Student: The target is an archaeal Rieske domain-containing protein, with this sequence: MPDEYVRVASTSEIPADKMKAVQYKSQQICLANIKGKFCAIKNTCTHLGGPLAQGKLEDHIVECPWHGSRFDLTTGEVRRGPAQTPEPVYEVKVEGTSILIRPK

The starting nanobody, numbered sequentially along its chain, is: QVQLVESGGGLVQAGGSLRLSCAASGFKYPAVAMAWYRQAPGKEREWVAAIQLPGGIIRYADSVKGRFTISRDNAKNTVYLQMNSLKPEDTAVYYCNVATRPSSGDIESYWGQGTQVTVSA

Modelled complex:
Amino acid sequence: MPDEYVRVASTSEIPADKMKAVQYKSQQICLANIKGKFCAIKNTCTHLGGPLAQGKLEDHIVECPWHGSRFDLTTGEVRRGPAQTPEPVYEVKVEGTSILIRPK
Amino acid sequence: QVQLVESGGGLVQAGGSLRLSCAASGFKYPAVAMAWYRQAPGKEREWVAAIQLPGGIIRYADSVKGRFTISRDNAKNTVYLQMNSLKPEDTAVYYCNVATRPSSGDIESYWGQGTQVTVSA
Repeated sequence: MPDEYVRVASTSEIPADKMKAVQYKSQQICLANIKGKFCAIKNTCTHLGGPLAQGKLEDHIVECPWHGSRFDLTTGEVRRGPAQTPEPVYEVKVEGTSILIRPK
Repeated sequence: QVQLVESGGGLVQAGGSLRLSCAASGFKYPAVAMAWYRQAPGKEREWVAAIQLPGGIIRYADSVKGRFTISRDNAKNTVYLQMNSLKPEDTAVYYCNVATRPSSGDIESYWGQGTQVTVSA
């Protein structure tokens, strides 16, 4: 079944170099504005479930607040453990001031 | 069937205390973490406290350190949040969260229905 885009935020809610947890259906998503480009990955750290959007954002890397696992927001890849598995990535579309996402 | 049942919310004056409970059952896989989150009106849901399983390592968000205490009863698979020195800013719906690990690198999160905490001046 094809996944639909869902509007999750306005562009004004997430200034450059900031991130926010948003909802896609029943899932929390880490939505980040990286120098004007929006990227989205699942918000649940693959180590033990820490909330990525409440962590640190440096460039395109998010660091989980629980144990410091790091993920590439553009690809979902692990950049530093203890997490060992990539995060699912979401496609992001901007229509006017609306940010829409769906699973990649 | 996974069930998360929160209780203990209510109305309390600033400076008061409440104790939240979350009874968790029905998981196919053992819990690897239990946590409390909260969501104030018009705001995003935010993590407040977490306890890891096994080992019992505890973490708190900066906004609640020293005031809130997370604990659990392993025999009953129940997690608690003792909230002391409550402030109006703590007003929110409080959600229990349980994470399980069905397979390597796969985390499933489960949420309760939430319990309202209202702190009046």

Tutor: All structures and outcomes here are computed predictions, and none has been confirmed by experiment.

Student: What does G105R do in the first trial?

Tutor: It is predicted to be harmless, ranking about level with the start. The binder's G105, in CDR3, only grazes the target's T46 and T85, and arginine merely brushes T85. Elsewhere, the binder's Q52 and I107 stop packing against target H67 and T44, respectively. The starting design stays.

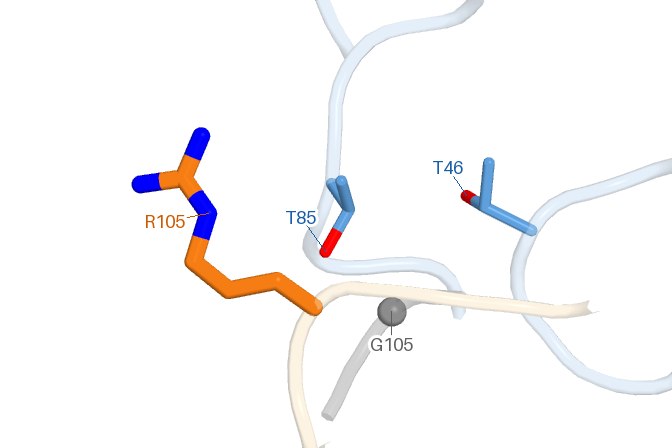
G105R beside target T46 and T85, with the old residue gray, the new one orange and the target's residues blue. The close-ups each come from a single predicted structure, whose polar contacts are dashed; the discussion ignores those that don't recur across predictions.

Student: What about R101S/G105L?

Tutor: That ranks far worse. The binder's R101, also in CDR3, hydrogen bonds to the backbone of target H47, and the variant has no reliable pose. Serine is probably too short for that bond, though this trial cannot separate the two mutations.

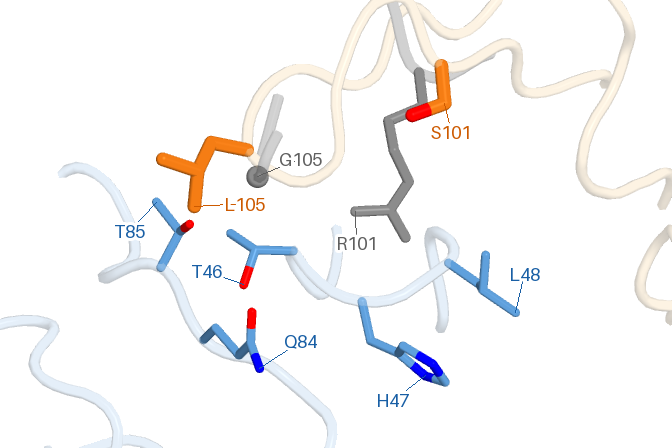
R101S/G105L laid onto the earlier pose, near target T46, H47, L48 and T85.

Student: And R101Y on its own?

Tutor: It is predicted to weaken binding greatly, with no convincing placement on the target. Tyrosine can donate a hydrogen bond, but its rigid ring may be unable to reach the H47 backbone as flexible arginine does.

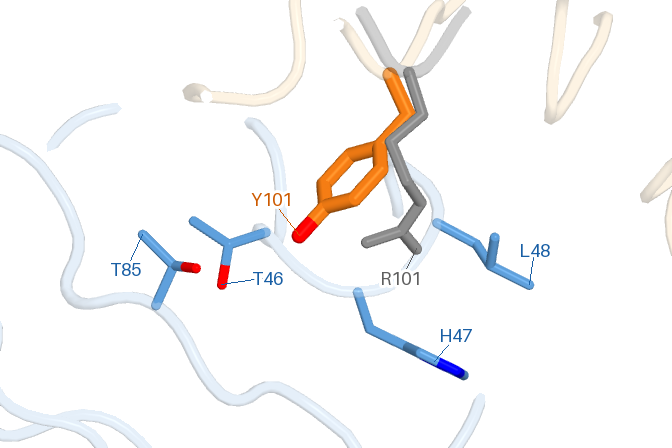
R101Y with target T46, H47, L48 and T85.

Student: How does I107Q fare?

Tutor: It ranks far lower. In CDR3, the binder's I107 rests against target T44, T46 and L48, and with glutamine the pose becomes uncertain. A polar amide is likely a poor substitute for hydrocarbon against leucine and the threonine methyl groups.

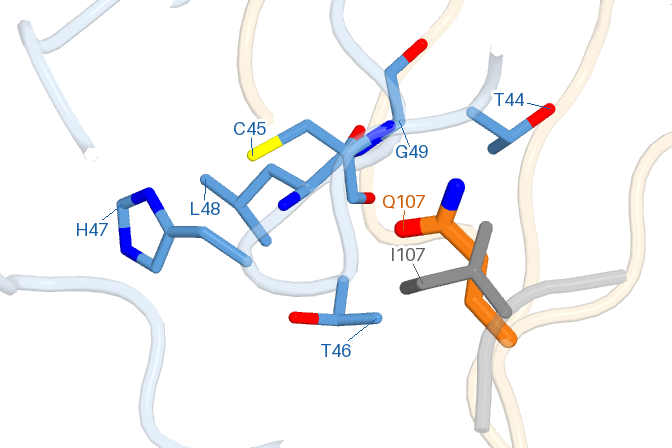
I107Q laid onto the earlier pose, near target T44, T46 and L48.

Student: What happens with R59D, in CDR2?

Tutor: The modelled interface deteriorates sharply. The binder's R59 lies against target W66 and hydrogen bonds to its backbone, whereas the variant finds no dependable pose. Aspartate is short, negative and unable to donate to a backbone carbonyl, so it probably fills neither role.

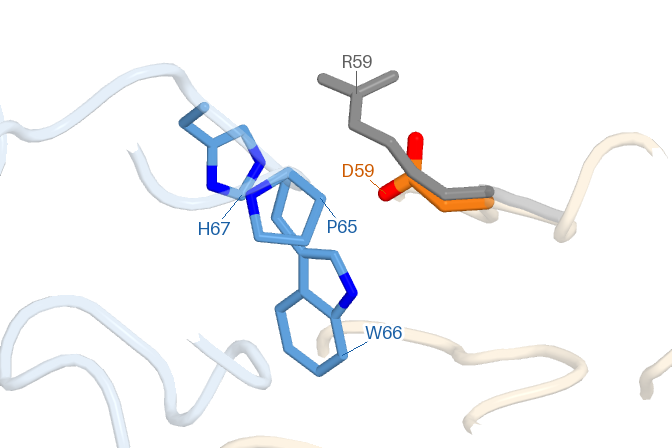
R59D with target P65, W66 and H67.

Student: And Q52R/S109K?

Tutor: The pair is predicted to be very harmful. The binder's Q52, in CDR2, packs against target L48 and H67 and hydrogen bonds to H67, while its S109, in CDR3, skims target T44. No trustworthy pose remains. Arginine might crowd its site, but either new positive charge could be responsible.

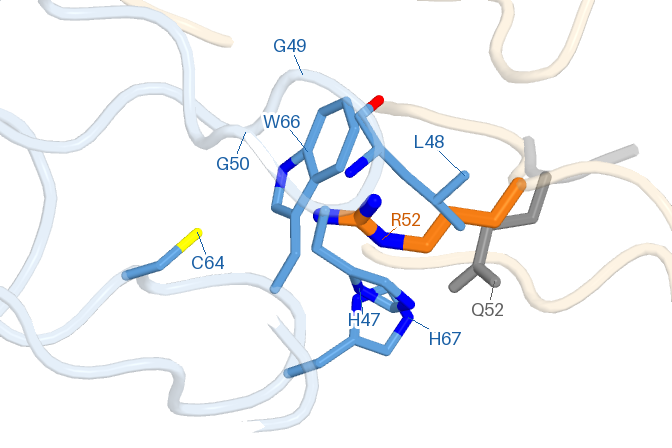
Q52R laid onto the earlier pose, near target L48, W66 and H67.

Student: What comes of G105D/I107P?

Tutor: It ranks far worse, and the nanobody's placement is unresolved. Proline could distort CDR3 where I107 meets target T44, T46 and L48, while aspartate adds charge near T46 and T85. Their separate effects are unknown here.

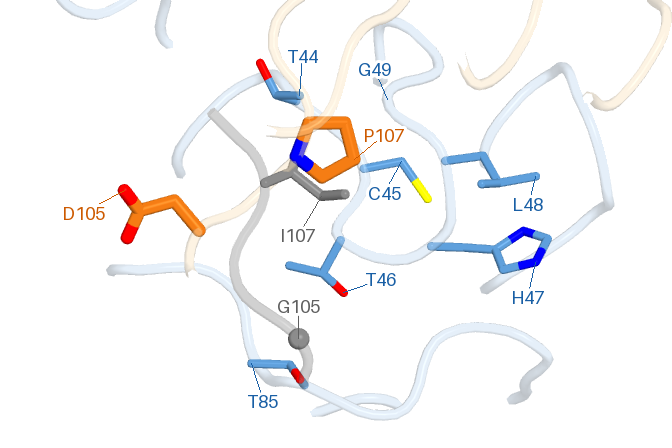
G105D/I107P with target T44, T46, L48 and T85.

Student: How does R101L compare?

Tutor: It ranks lower. Leucine cannot make the side-chain hydrogen bond to target H47 and holds no consistent contact. The binder's A35 and Q52 also lose their packing on target W66 and H67, respectively, suggesting that arginine steadies the wider interface.

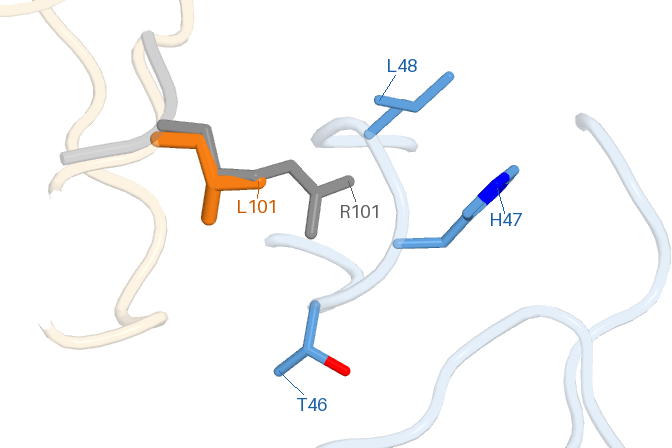
R101L with target T46, H47 and L48.

Student: And R101E/G105M?

Tutor: This is predicted to weaken binding severely, leaving no credible pose. Glutamate reverses the charge and removes the donor to the H47 backbone. That fits the other results at 101, although methionine near target T46 and T85 may contribute.

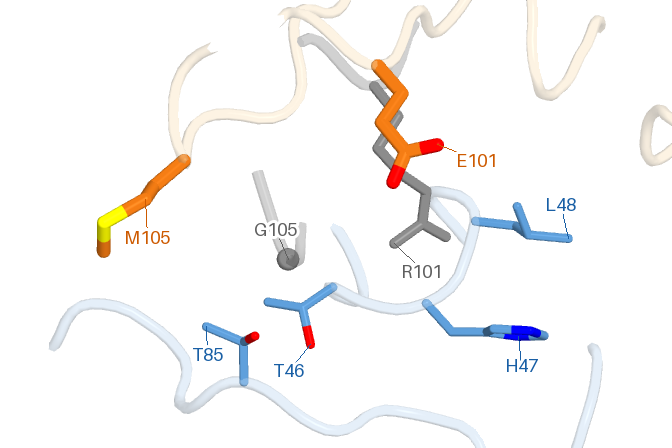
R101E/G105M laid onto the earlier pose, near target T46, H47, L48 and T85.

Student: What does R101H give?

Tutor: A design that ranks worse. Histidine makes only glancing contact with target T46 and H47, and the hydrogen bond is gone. Taken together, the replacements suggest that this position needs arginine's combination of reach and donor groups, perhaps also its charge.

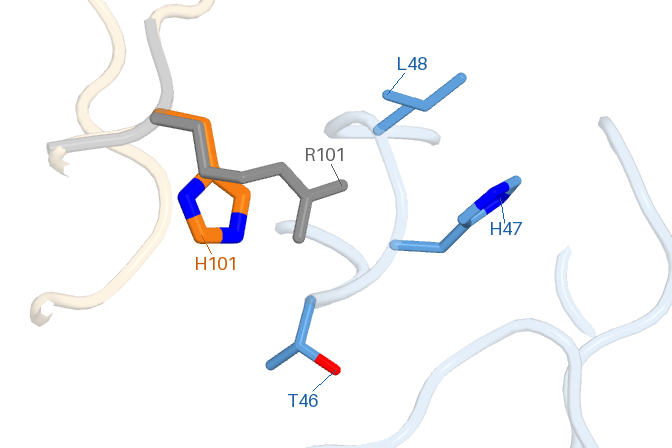
R101H with target T46, H47 and L48.

Student: What about S109Q?

Tutor: The modelled interface improves. Where serine barely reaches target T44, glutamine packs against it, presumably thanks to its extra length. Although the binder's A35 loses its packing on target W66, this becomes the best design so far.

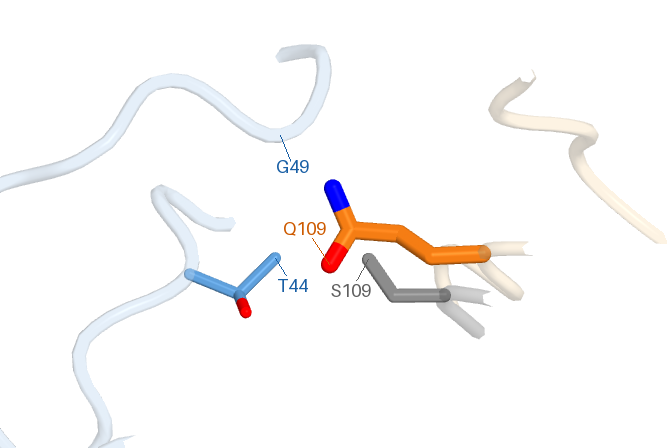
S109Q with target T44 and G49.

Student: From that design, what does Q52H/Q109S do?

Tutor: It ranks far lower, with no reliable pose. It gives up the glutamine that packs on target T44 and the one that hydrogen bonds to H67. Since the starting design docks with S109, histidine at 52 is the likelier cause, perhaps because its polar ring fits poorly between target L48 and H67.

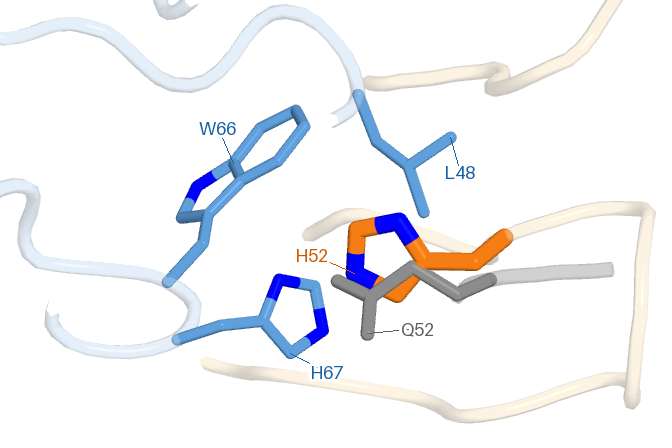
Q52H with target L48, W66 and H67.

Student: And Q52F/A99V?

Tutor: Together they are predicted to strengthen binding. Phenylalanine gives up the H67 hydrogen bond and the L48 contact but packs against target W66 and H67, plausibly a good match of aromatic rings. Position 99, in CDR3, only grazes target L48 as either alanine or valine.

The binder's A35 regains W66, while its A33, E44 and I107 lose packing on target W66, K20 and T44, respectively. Neither mutation can take sole credit, and both join Q109 in the best design so far.

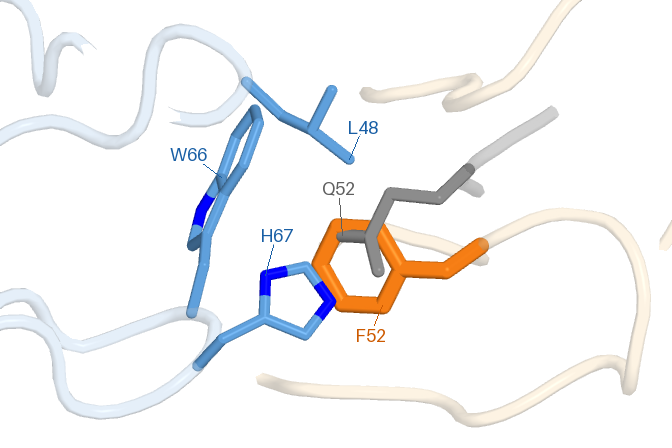
Q52F with target L48, W66 and H67.

Student: What does F52A do to that design?

Tutor: It is predicted to be harmful. Alanine loses target W66 and scarcely reaches H67, though the binder's A33 settles back against W66. With V99 unchanged, this suggests that the ring contributes, without showing whether valine helps too. F52 stays.

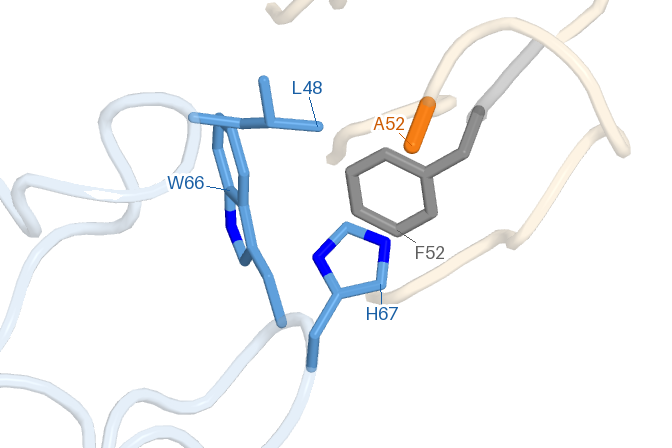
F52A with target L48, W66 and H67.

Student: And F52A/I107P?

Tutor: It ranks far worse than the best design so far. Alanine packs on target H67 but not W66, and proline contacts L48 as isoleucine does. The drop exceeds that of F52A alone, so proline seems to add a cost. The contacts don't explain it, though a strained CDR3 could.

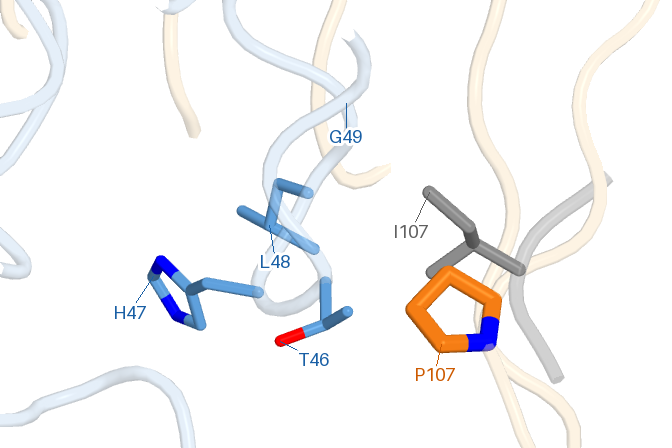
I107P with target T46, H47, L48 and G49.

Student: What happens with A50H, in CDR2?

Tutor: The modelled interface deteriorates greatly. Histidine keeps alanine's packing on target W66 and even adds a hydrogen bond to H67, but the binder's F52 trades W66 for L48. The larger side chain may displace phenylalanine, at a cost the new bond does not repay.

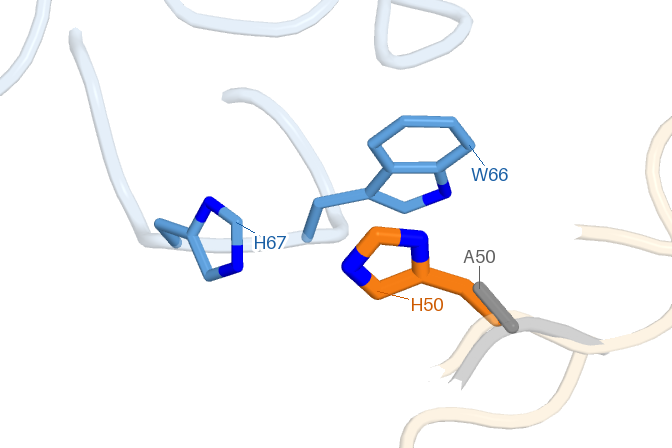
A50H with target W66 and H67.

Student: Which design is best overall?

Tutor: The one carrying Q52F/A99V/S109Q, which ranks far better than the start and has a confidently predicted interface. Its sequence is: QVQLVESGGGLVQAGGSLRLSCAASGFKYPAVAMAWYRQAPGKEREWVAAIFLPGGIIRYADSVKGRFTISRDNAKNTVYLQMNSLKPEDTAVYYCNVVTRPSSGDIEQYWGQGTQVTVSA

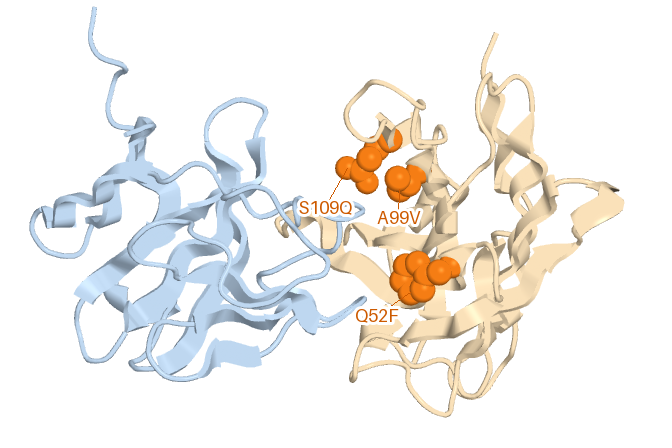
The final complex, with the target pale blue, the binder pale orange and the side chains that differ from the start as orange spheres.

Student: So what does this target want from a binder?

Tutor: The predictions favor nonpolar packing around the target's loop residues W66, H67 and L48, with hydrogen bonds to its backbone. On the binder, that means phenylalanine at 52 against W66 and H67, a small alanine at 50, and isoleucine at 107 against L48. Arginines at 59 and 101 bond to the backbones of W66 and H47, and glutamine is preferred over serine at 109, near target T44.

Other binder contacts go untested: V32 meets L48, A35 meets W66, and framework W47 lies against P51, Q54, P65 and W66, with a backbone hydrogen bond to Q54. Framework E44 packs on target A21 and V22, and R45 makes a backbone hydrogen bond to Q28.

The predictions argue against replacing R59 or R101, putting glutamine or proline at 107, shrinking F52, or placing histidine at 50 and probably at 52. An added hydrogen bond does not necessarily help if the packing beside it is disturbed.